User: What surface does my minibinder cover on the putative nuclease HARBI1 from Mollusca?

Target: MRLDKVTVSRVVKDTTAALCRRQNEFIKWPRSDVEKNKIKAGNFRIGGFPNVIGAIDGTHLRIQPPTTDEASYVNRKGYHSINVQAVCDADGKFTNINTSWPGNAHDAHIFRTSQVCTHMEKTPYWESGILLGDSGYPCRPFIMTPYARLANEDQTRFNRHHARTRCVIERTFGRWKRRFHVLHSEIRMKPERVCSIIKACAILHNIALWMNEPELPEDQEEEMPNIDAVYNGANDGRRIRDHITQMYFTH

Starting binder: MSREELLRRAREYIRENRDDLERIMRYLESGDGADDSEDFLRRMLRVLKGLFKFFLGDHSDLFDQD

Folding the sequences together gives this model.
Amino acid sequence: MRLDKVTVSRVVKDTTAALCRRQNEFIKWPRSDVEKNKIKAGNFRIGGFPNVIGAIDGTHLRIQPPTTDEASYVNRKGYHSINVQAVCDADGKFTNINTSWPGNAHDAHIFRTSQVCTHMEKTPYWESGILLGDSGYPCRPFIMTPYARLANEDQTRFNRHHARTRCVIERTFGRWKRRFHVLHSEIRMKPERVCSIIKACAILHNIALWMNEPELPEDQEEEMPNIDAVYNGANDGRRIRDHITQMYFTH
Amino acid sequence: MSREELLRRAREYIRENRDDLERIMRYLESGDGADDSEDFLRRMLRVLKGLFKFFLGDHSDLFDQD
């Protein structure tokens, strides 16, 4: 029997690497109209915000101080972390995850340089849908953020439905960290291994949800307002936000 | 718990789950459809969650070796 101290480390390393190589089979961006519409309908059912393809947020996962580039990992709260950006669907399944950023990175910067942002820039928002982000994100045609100052009741309703719908990502992070205890304590590994472990846990999170996901009745389609190409003004996130408010959050 | 006891328990866990871990690795590397049954996926989740528990606390650095 050849079990030495290296065997445990190797088994974990090989297992996490094998999971990560299959990431795209378990963490998938919706491509078909059927997949997109299912997510949009689910988000509308939760919080009443139409055309939402995902909720986006960052979460910090605490790590031991790394030996190289230590300062890059110190976040605003003064501890060392990886800043994980994720997008989830209405059921809390991850549709995108990025585990490669140290804790000093701002959410807006991670997003602006991300493949998600690039993809959303290339696709009209009426086709792809929109993301919901908090005030730390830019307001772009494909990502809606809350009004910083409320001018009227319609904007108040926008912010309320935005918050109700976006809360799914916060609940998802909570559930994720409860399921995988390694994620809510200090991870005492090199950053490269930490990133791989985090990604493996995200893949396993999606597998767990897939196994427990209730089937939706095929006869019960929820009527959802269609955000179509009716808007013909400037391609500016704040003007599109105002258009959404006027069309869907009045009265 | 001592570092040596934690390492001993991790080795025991791997030994007790060796067949499952080998099956999981074949599934992950080959994509064999016969291994995607619900019973298998539930077992995979349980086994891997148990493996990741050894990363908790002050001694997880024992498993950060090449």
């Amino acid at each position: 029997m050849r079990l030495d101290k290296v065997t445990v480390s190797r088994v974990v390393k090989d297992t996490t690497a094998a999971l990560c190589r299959r990431q795209n089979e378990f963490i998938k961006w919706p491509r078909s109209d059927v997949e997109k519409n299912k997510i949009k309908a689910g988000n509308f059912r939760i919080g009443g915000f139409p055309n939402v393809i995902g909720a986006i947020d960052g979460t910090h996962l605490r790590i031991q101080p790394p030996t190289t580039d230590e300062a890059s990992y110190v976040n605003r709260k003064g501890y060392h972390s990886i800043n994980v950006q994720a997008v989830c669907d209405a059921d809390g399944k991850f549709t995108n995850i990025n585990t490669s950023w140290p804790g000093n990175a701002h959410d807006a910067h991670i997003f602006r340089t991300s493949q998600v942002c690039t993809h959303m820039e290339k696709t009209p928002y009426w086709e792809s849908g929109i993301l919901l982000g908090d005030s730390g994100y830019p307001c772009r045609p494909f990502i809606m953020t809350p009004y910083a100052r409320l001018a009227n009741e319609d904007q108040t309703r926008f912010n309320r439905h935005h918050a109700r719908t976006r809360c799914v990502i916060e609940r998802t992070f909570g559930r994720w960290k409860r399921r995988f205890h390694v994620l809510h304590s200090e991870i005492r590994m090199k950053p490269e291994r930490v990133c791989s472990i985090i990604k493996a846990c995200a893949i396993l999170h999606n597998i767990a949800l897939w196994m427990n996901e209730p089937e939706l009745p095929e006869d019960q389609e929820e009527e959802m307002p269609n955000i179509d190409a009716v808007y013909n003004g400037a391609n500016d996130g704040r003007r599109i936000r105002d258009h959404i408010t006027q069309m869907y959050f009045t009265h | 718990m001592s570092r040596e006891e934690l390492l001993r328990r991790a080795r025991e866990y791997i030994r007790e789950n060796r067949d499952d871990l080998e099956r999981i690795m074949r599934y992950l590397e080959s994509g064999d459809g016969a291994d995607d049954s619900e019973d298998f996926l539930r077992r995979m989740l349980r086994v891997l969650k148990g493996l990741f528990k050894f990363f908790l606390g002050d001694h997880s650095d024992l498993f950060d070796q090449d």

Model: Its two helices cover a largely hydrophobic helical face, including target V8, V12, L19, I197 and L204. Its tail follows a basic edge formed by target R188, K190 and R193. All structures and outcomes here are computed, not measured.

User: Binder L41 touches target W210, and binder D58 forms a salt bridge with target R188. What is the expected affinity change for the L41A/D58P variant?

Model: None to speak of. A41 meets target M211 instead, and P58 only grazes R188, suggesting that the salt bridge is dispensable. The start remains the parent, the best design so far.

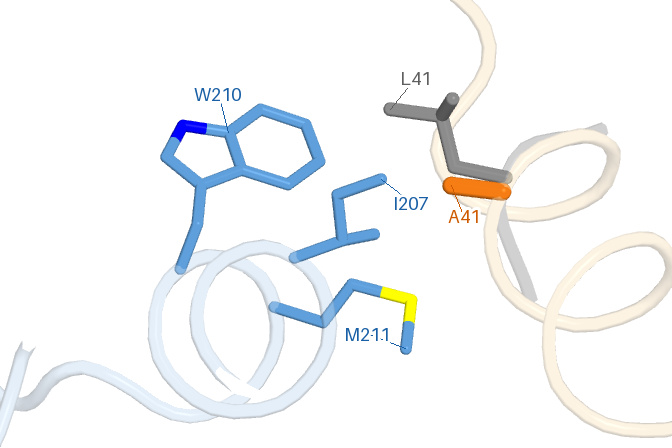
L41A, with the old side chain gray, the new one orange, and target I207, W210 and M211 blue. Here and below, any dashes link polar atoms that lie close in one sampled model; a bond that most other predictions lack is treated as absent in the text.

User: Binder M25 lies against target D14, T15 and A18, while binder D64 and D66 pair with target R193 and K13. How would M25E/D64R/D66I change the interaction?

Model: It is predicted to weaken greatly, so the parent stays. No reliable bound arrangement emerges. Placing like charges near D14 and R193 and removing K13's partner could each contribute.

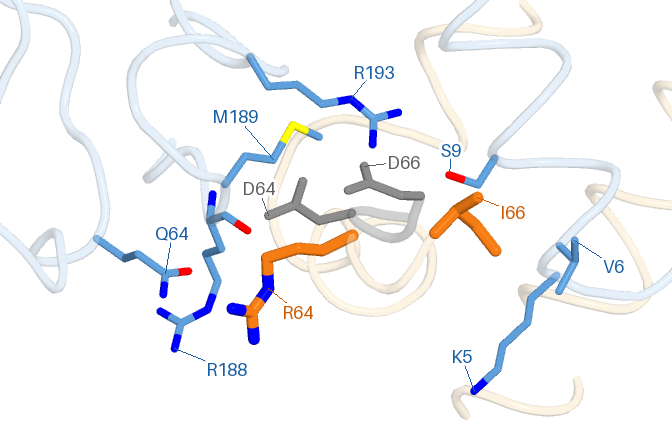
D64R and D66I near target S9, M189 and R193.

User: Binder L56, in the tail, touches target H181 and V182. Is L56E likely to strengthen binding?

Model: Yes, the prediction improves, making this variant the parent. E56 keeps both contacts and adds a backbone hydrogen bond to target S185. Binder D58, S60 and D61 gain hydrogen bonds to target R188, so a polar residue here may help the tail settle.

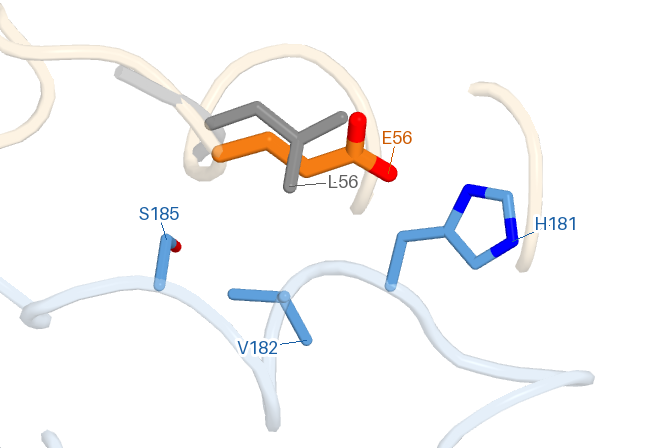
L56E beside target H181, V182 and S185.

User: In the binder's first helix, L7 now lacks a steady contact, R11 grazes target V8, and L28 rests on target A18 and L19. Does L7D/R11M/L28W raise, lower, or preserve binding?

Model: It sharply lowers predicted binding and is dropped. The binder's placement becomes uncertain. Tryptophan may crowd the target helix, or aspartate may destabilize the binder's, but their effects cannot be separated.

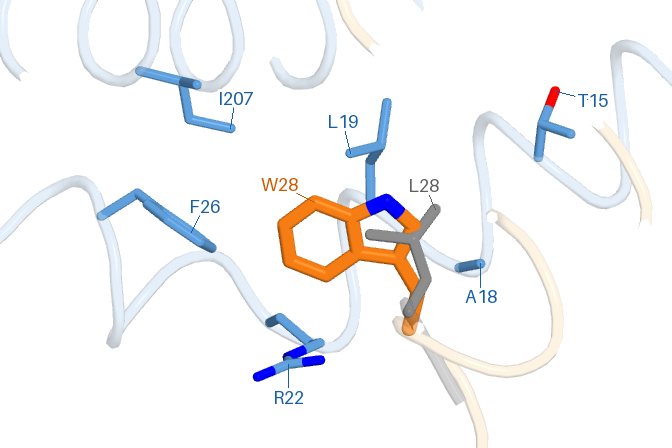
L28W among target A18, L19, R22 and F26.

User: Binder D58 holds target R188 by a salt bridge and a backbone hydrogen bond, while binder L62 has no regular partner. Before I order D58P/L62F, does it hurt binding?

Model: No, it is predicted to be essentially neutral, and the parent stays. Neither new residue holds a contact, and the links from binder S60 to target R188 and binder D64 to target K190 disappear. The tail apparently tolerates losing some polar contacts.

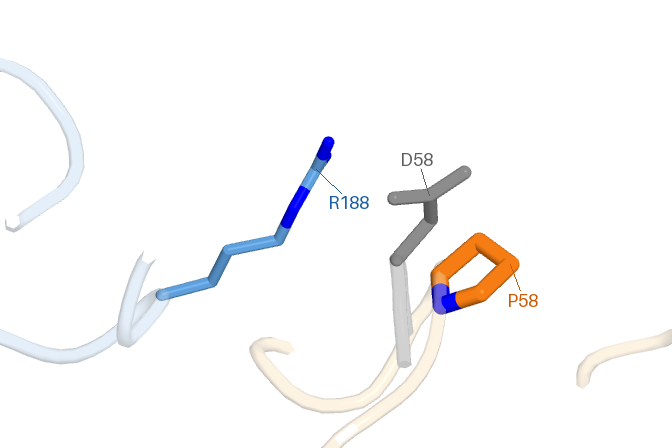
D58P beside target R188.

User: Binder L28 touches target A18 and L19, and binder D58 and S60 bond to target R188. What affinity change is expected for L28W/D58Q/S60L?

Model: A large decrease, with no dependable complex, so the parent stands. Both variants containing L28W fare badly, which suggests limited room there, although neither isolates it.

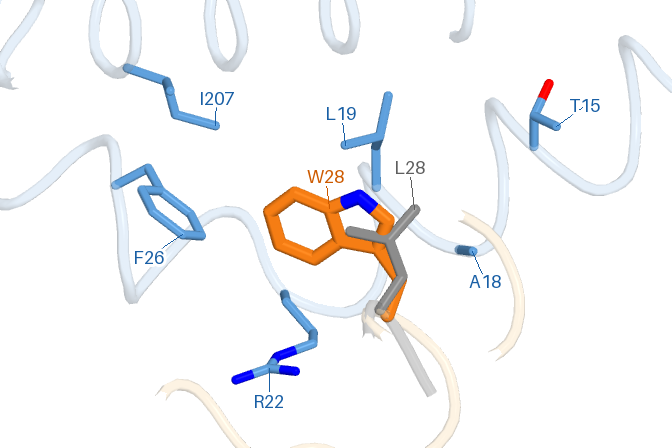
L28W with target T15, A18, L19 and I207.

User: Binder R18, in the first helix, has no persistent target contact, and binder L41 touches target W210 and M211. How would R18L/L41A change the interaction?

Model: It would greatly weaken modelled binding, leaving the placement unresolved, and is not kept. L41A is tolerated alongside D58P in the starting design, so suspicion falls on R18L or the combination. The contacts do not explain it.

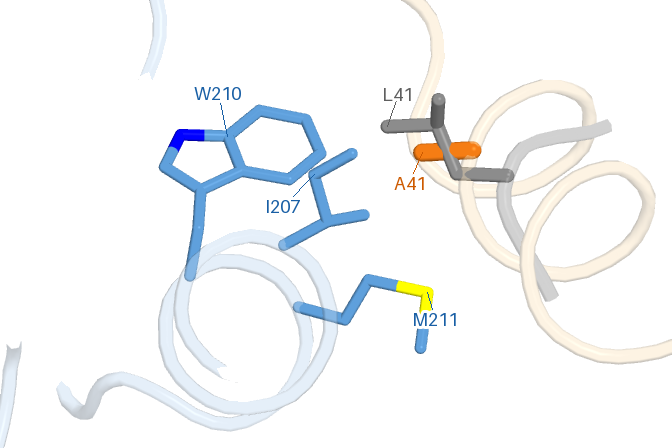
L41A near target I207, W210 and M211.

User: Binder F55, ending the second helix, sits among target V12, V182, M189 and I197, and binder D58 still pairs with target R188. Is F55L/D58P likely to strengthen binding?

Model: Yes, a gain is predicted, and this becomes the parent. L55 keeps V12, M189 and I197, while P58 only brushes R188. Other variants with D58P are neutral, hinting that leucine fits this hydrophobic patch better, though F55L is not tested alone.

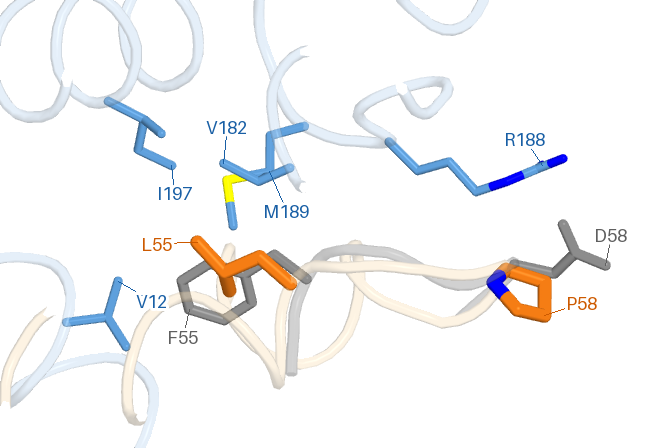
F55L and D58P with target V12, V182, R188, M189 and I197.

User: Binder D35 and D36, between the helices, make no lasting target contact, while binder F52 meets target A200, C201 and L204. Consider D35P/D36P/F52Y. Does it raise, lower, or preserve binding?

Model: It raises predicted binding, and all three substitutions join the parent. Y52 retains those contacts, reaches target I197 and hydrogen-bonds to target T16. Its hydroxyl plausibly satisfies a polar spot in a greasy site, while the prolines may stiffen the loop. Either could contribute.

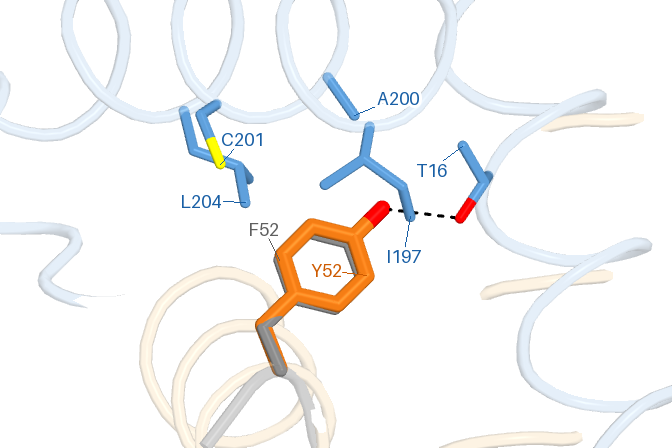
F52Y among target T16, I197, A200, C201 and L204.

User: Binder E56 rests against target H181 and V182. Before I order E56S, does binding suffer?

Model: No, the prediction hardly moves, and E56 stays. Serine touches H181 and hydrogen-bonds to the V182 backbone, suggesting that polarity matters more here than charge.

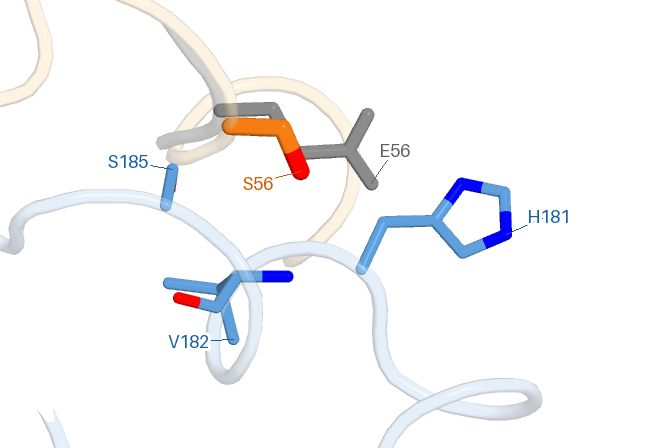
E56S beside target H181, V182 and S185.

User: Binder K49, in the second helix, lies along target R179 and F180. What is the expected affinity change for K49W?

Model: Little or none, so K49 stays. Tryptophan keeps both contacts and hydrogen-bonds to the R179 backbone, perhaps merely replacing a bond to water.

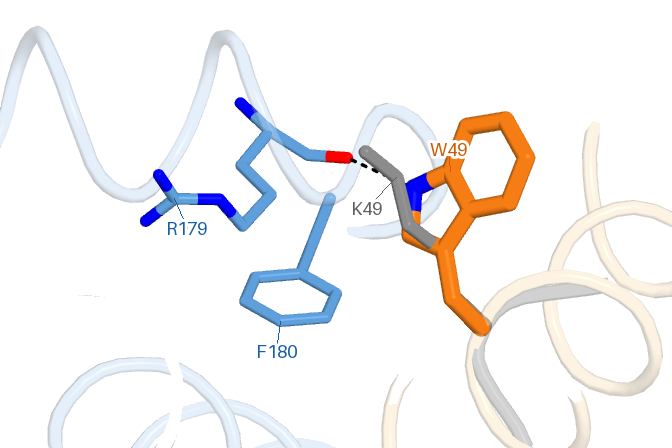
K49W against target R179 and F180.

User: Binder L55 now touches target V12, V182, M189 and I197, and binder D64 forms salt bridges with target K190 and R193. How would L55K/D64Y change the interaction?

Model: Predicted binding suffers badly, and the parent stays. K55 keeps only V12 and M189, while Y64 touches target V12, M189 and R193 without the salt bridges. Binder P58 and S60 also lose their hydrogen bonds to target R188. A charge in the hydrophobic patch and the lost pairing are both plausible causes.

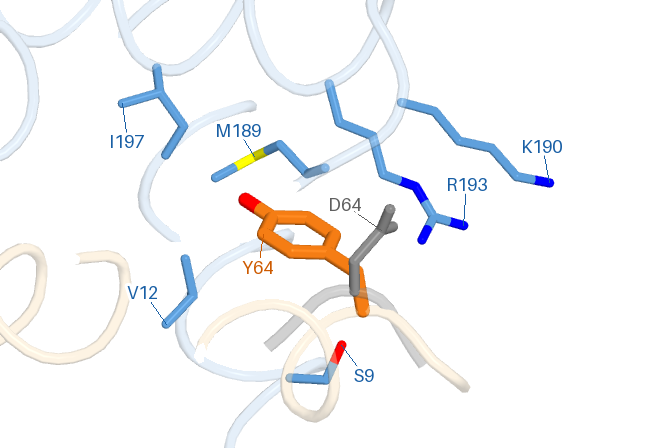
D64Y among target S9, V12, M189, K190 and R193.

User: Binder L41, early in the second helix, touches target W210. Is L41W likely to strengthen binding?

Model: No, predicted binding stays about level, and the parent is retained. W41 contacts target F26, I207, W210 and M211, but binder R11 and L55 lose target V8 and V12, respectively. Local gains may be offset elsewhere.

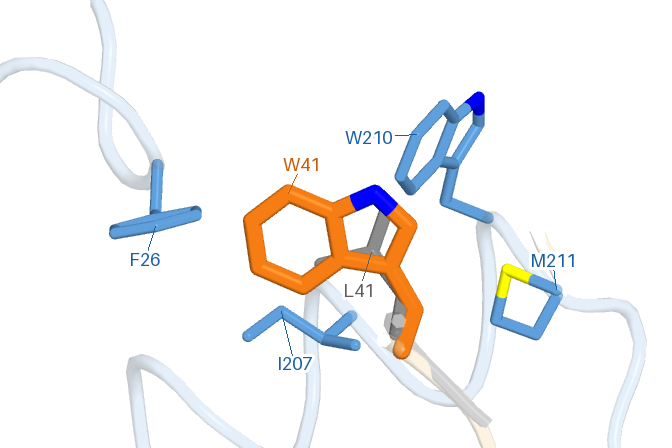
L41W among target F26, I207, W210 and M211.

User: Binder R11 now touches target L3, D4 and V8, hydrogen-bonding to the L3 backbone. Does R11L raise, lower, or preserve binding?

Model: It preserves computed binding and is not carried forward. Leucine touches target D4, T7 and V8, so nonpolar contact may compensate for the lost bond.

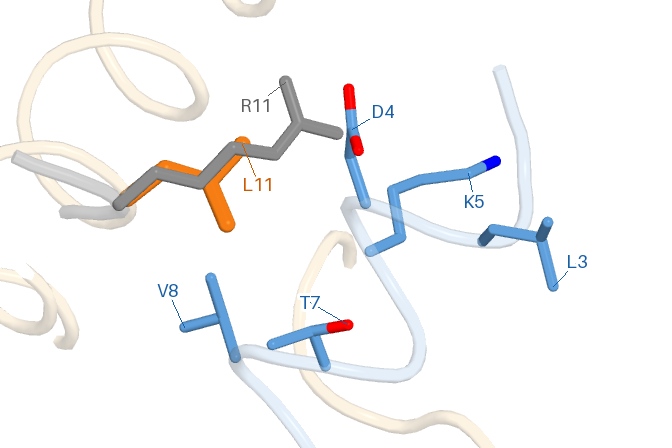
R11L near target L3, D4, T7 and V8.

User: Binder Y27 and R42 lean on and hydrogen-bond to target R22 and M211, respectively. Before I order Y27K/R42L, does it hurt binding?

Model: No, it is predicted to be about neutral, leaving the parent in place. K27 keeps the backbone bond to R22, which needs no particular side chain, while L42 makes no steady contact. Both original side chains seem dispensable.

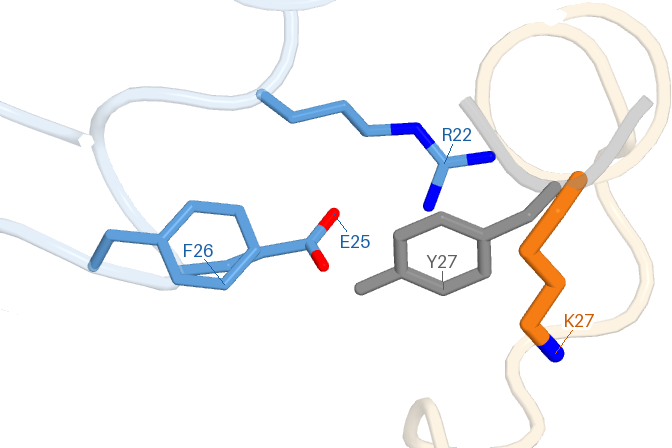
Y27K beside target R22, E25 and F26.

User: Which design comes out best, and what does this target want?

Model: The best carries D35P, D36P, F52Y, F55L, L56E and D58P. It is predicted to bind far better than the start, with a confidently modelled interface.

Final binder: MSREELLRRAREYIRENRDDLERIMRYLESGDGAPPSEDFLRRMLRVLKGLYKFLEGPHSDLFDQD

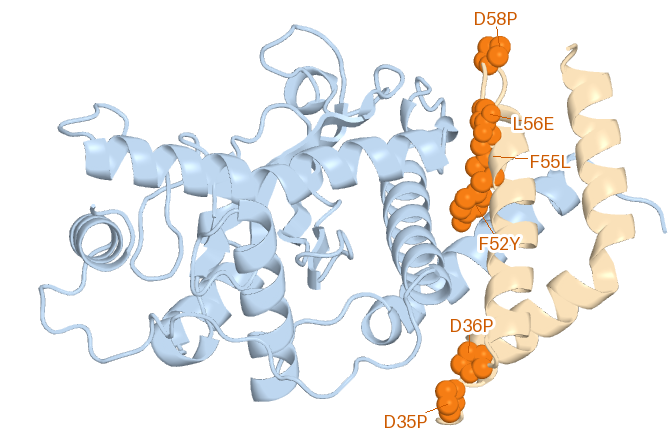
The final complex, with the target pale blue, the binder pale orange and the substituted side chains as orange spheres.

The predictions favor a hydrophobic center, with binder M25, L28, L45, L48 and L51 against the target helices. They favor leucine at binder position 55 and tyrosine at 52, reaching target T16, though both arrive alongside other substitutions. In the tail, they favor a polar residue at 56 and an acidic D64 facing target K190 and R193.

Binder positions 11, 27, 41, 42, 49 and 58 accept some change. Judging from combined substitutions, the predictions argue against bulk at 28, charge at 25 or 55, and the loss of binder D64 or R18.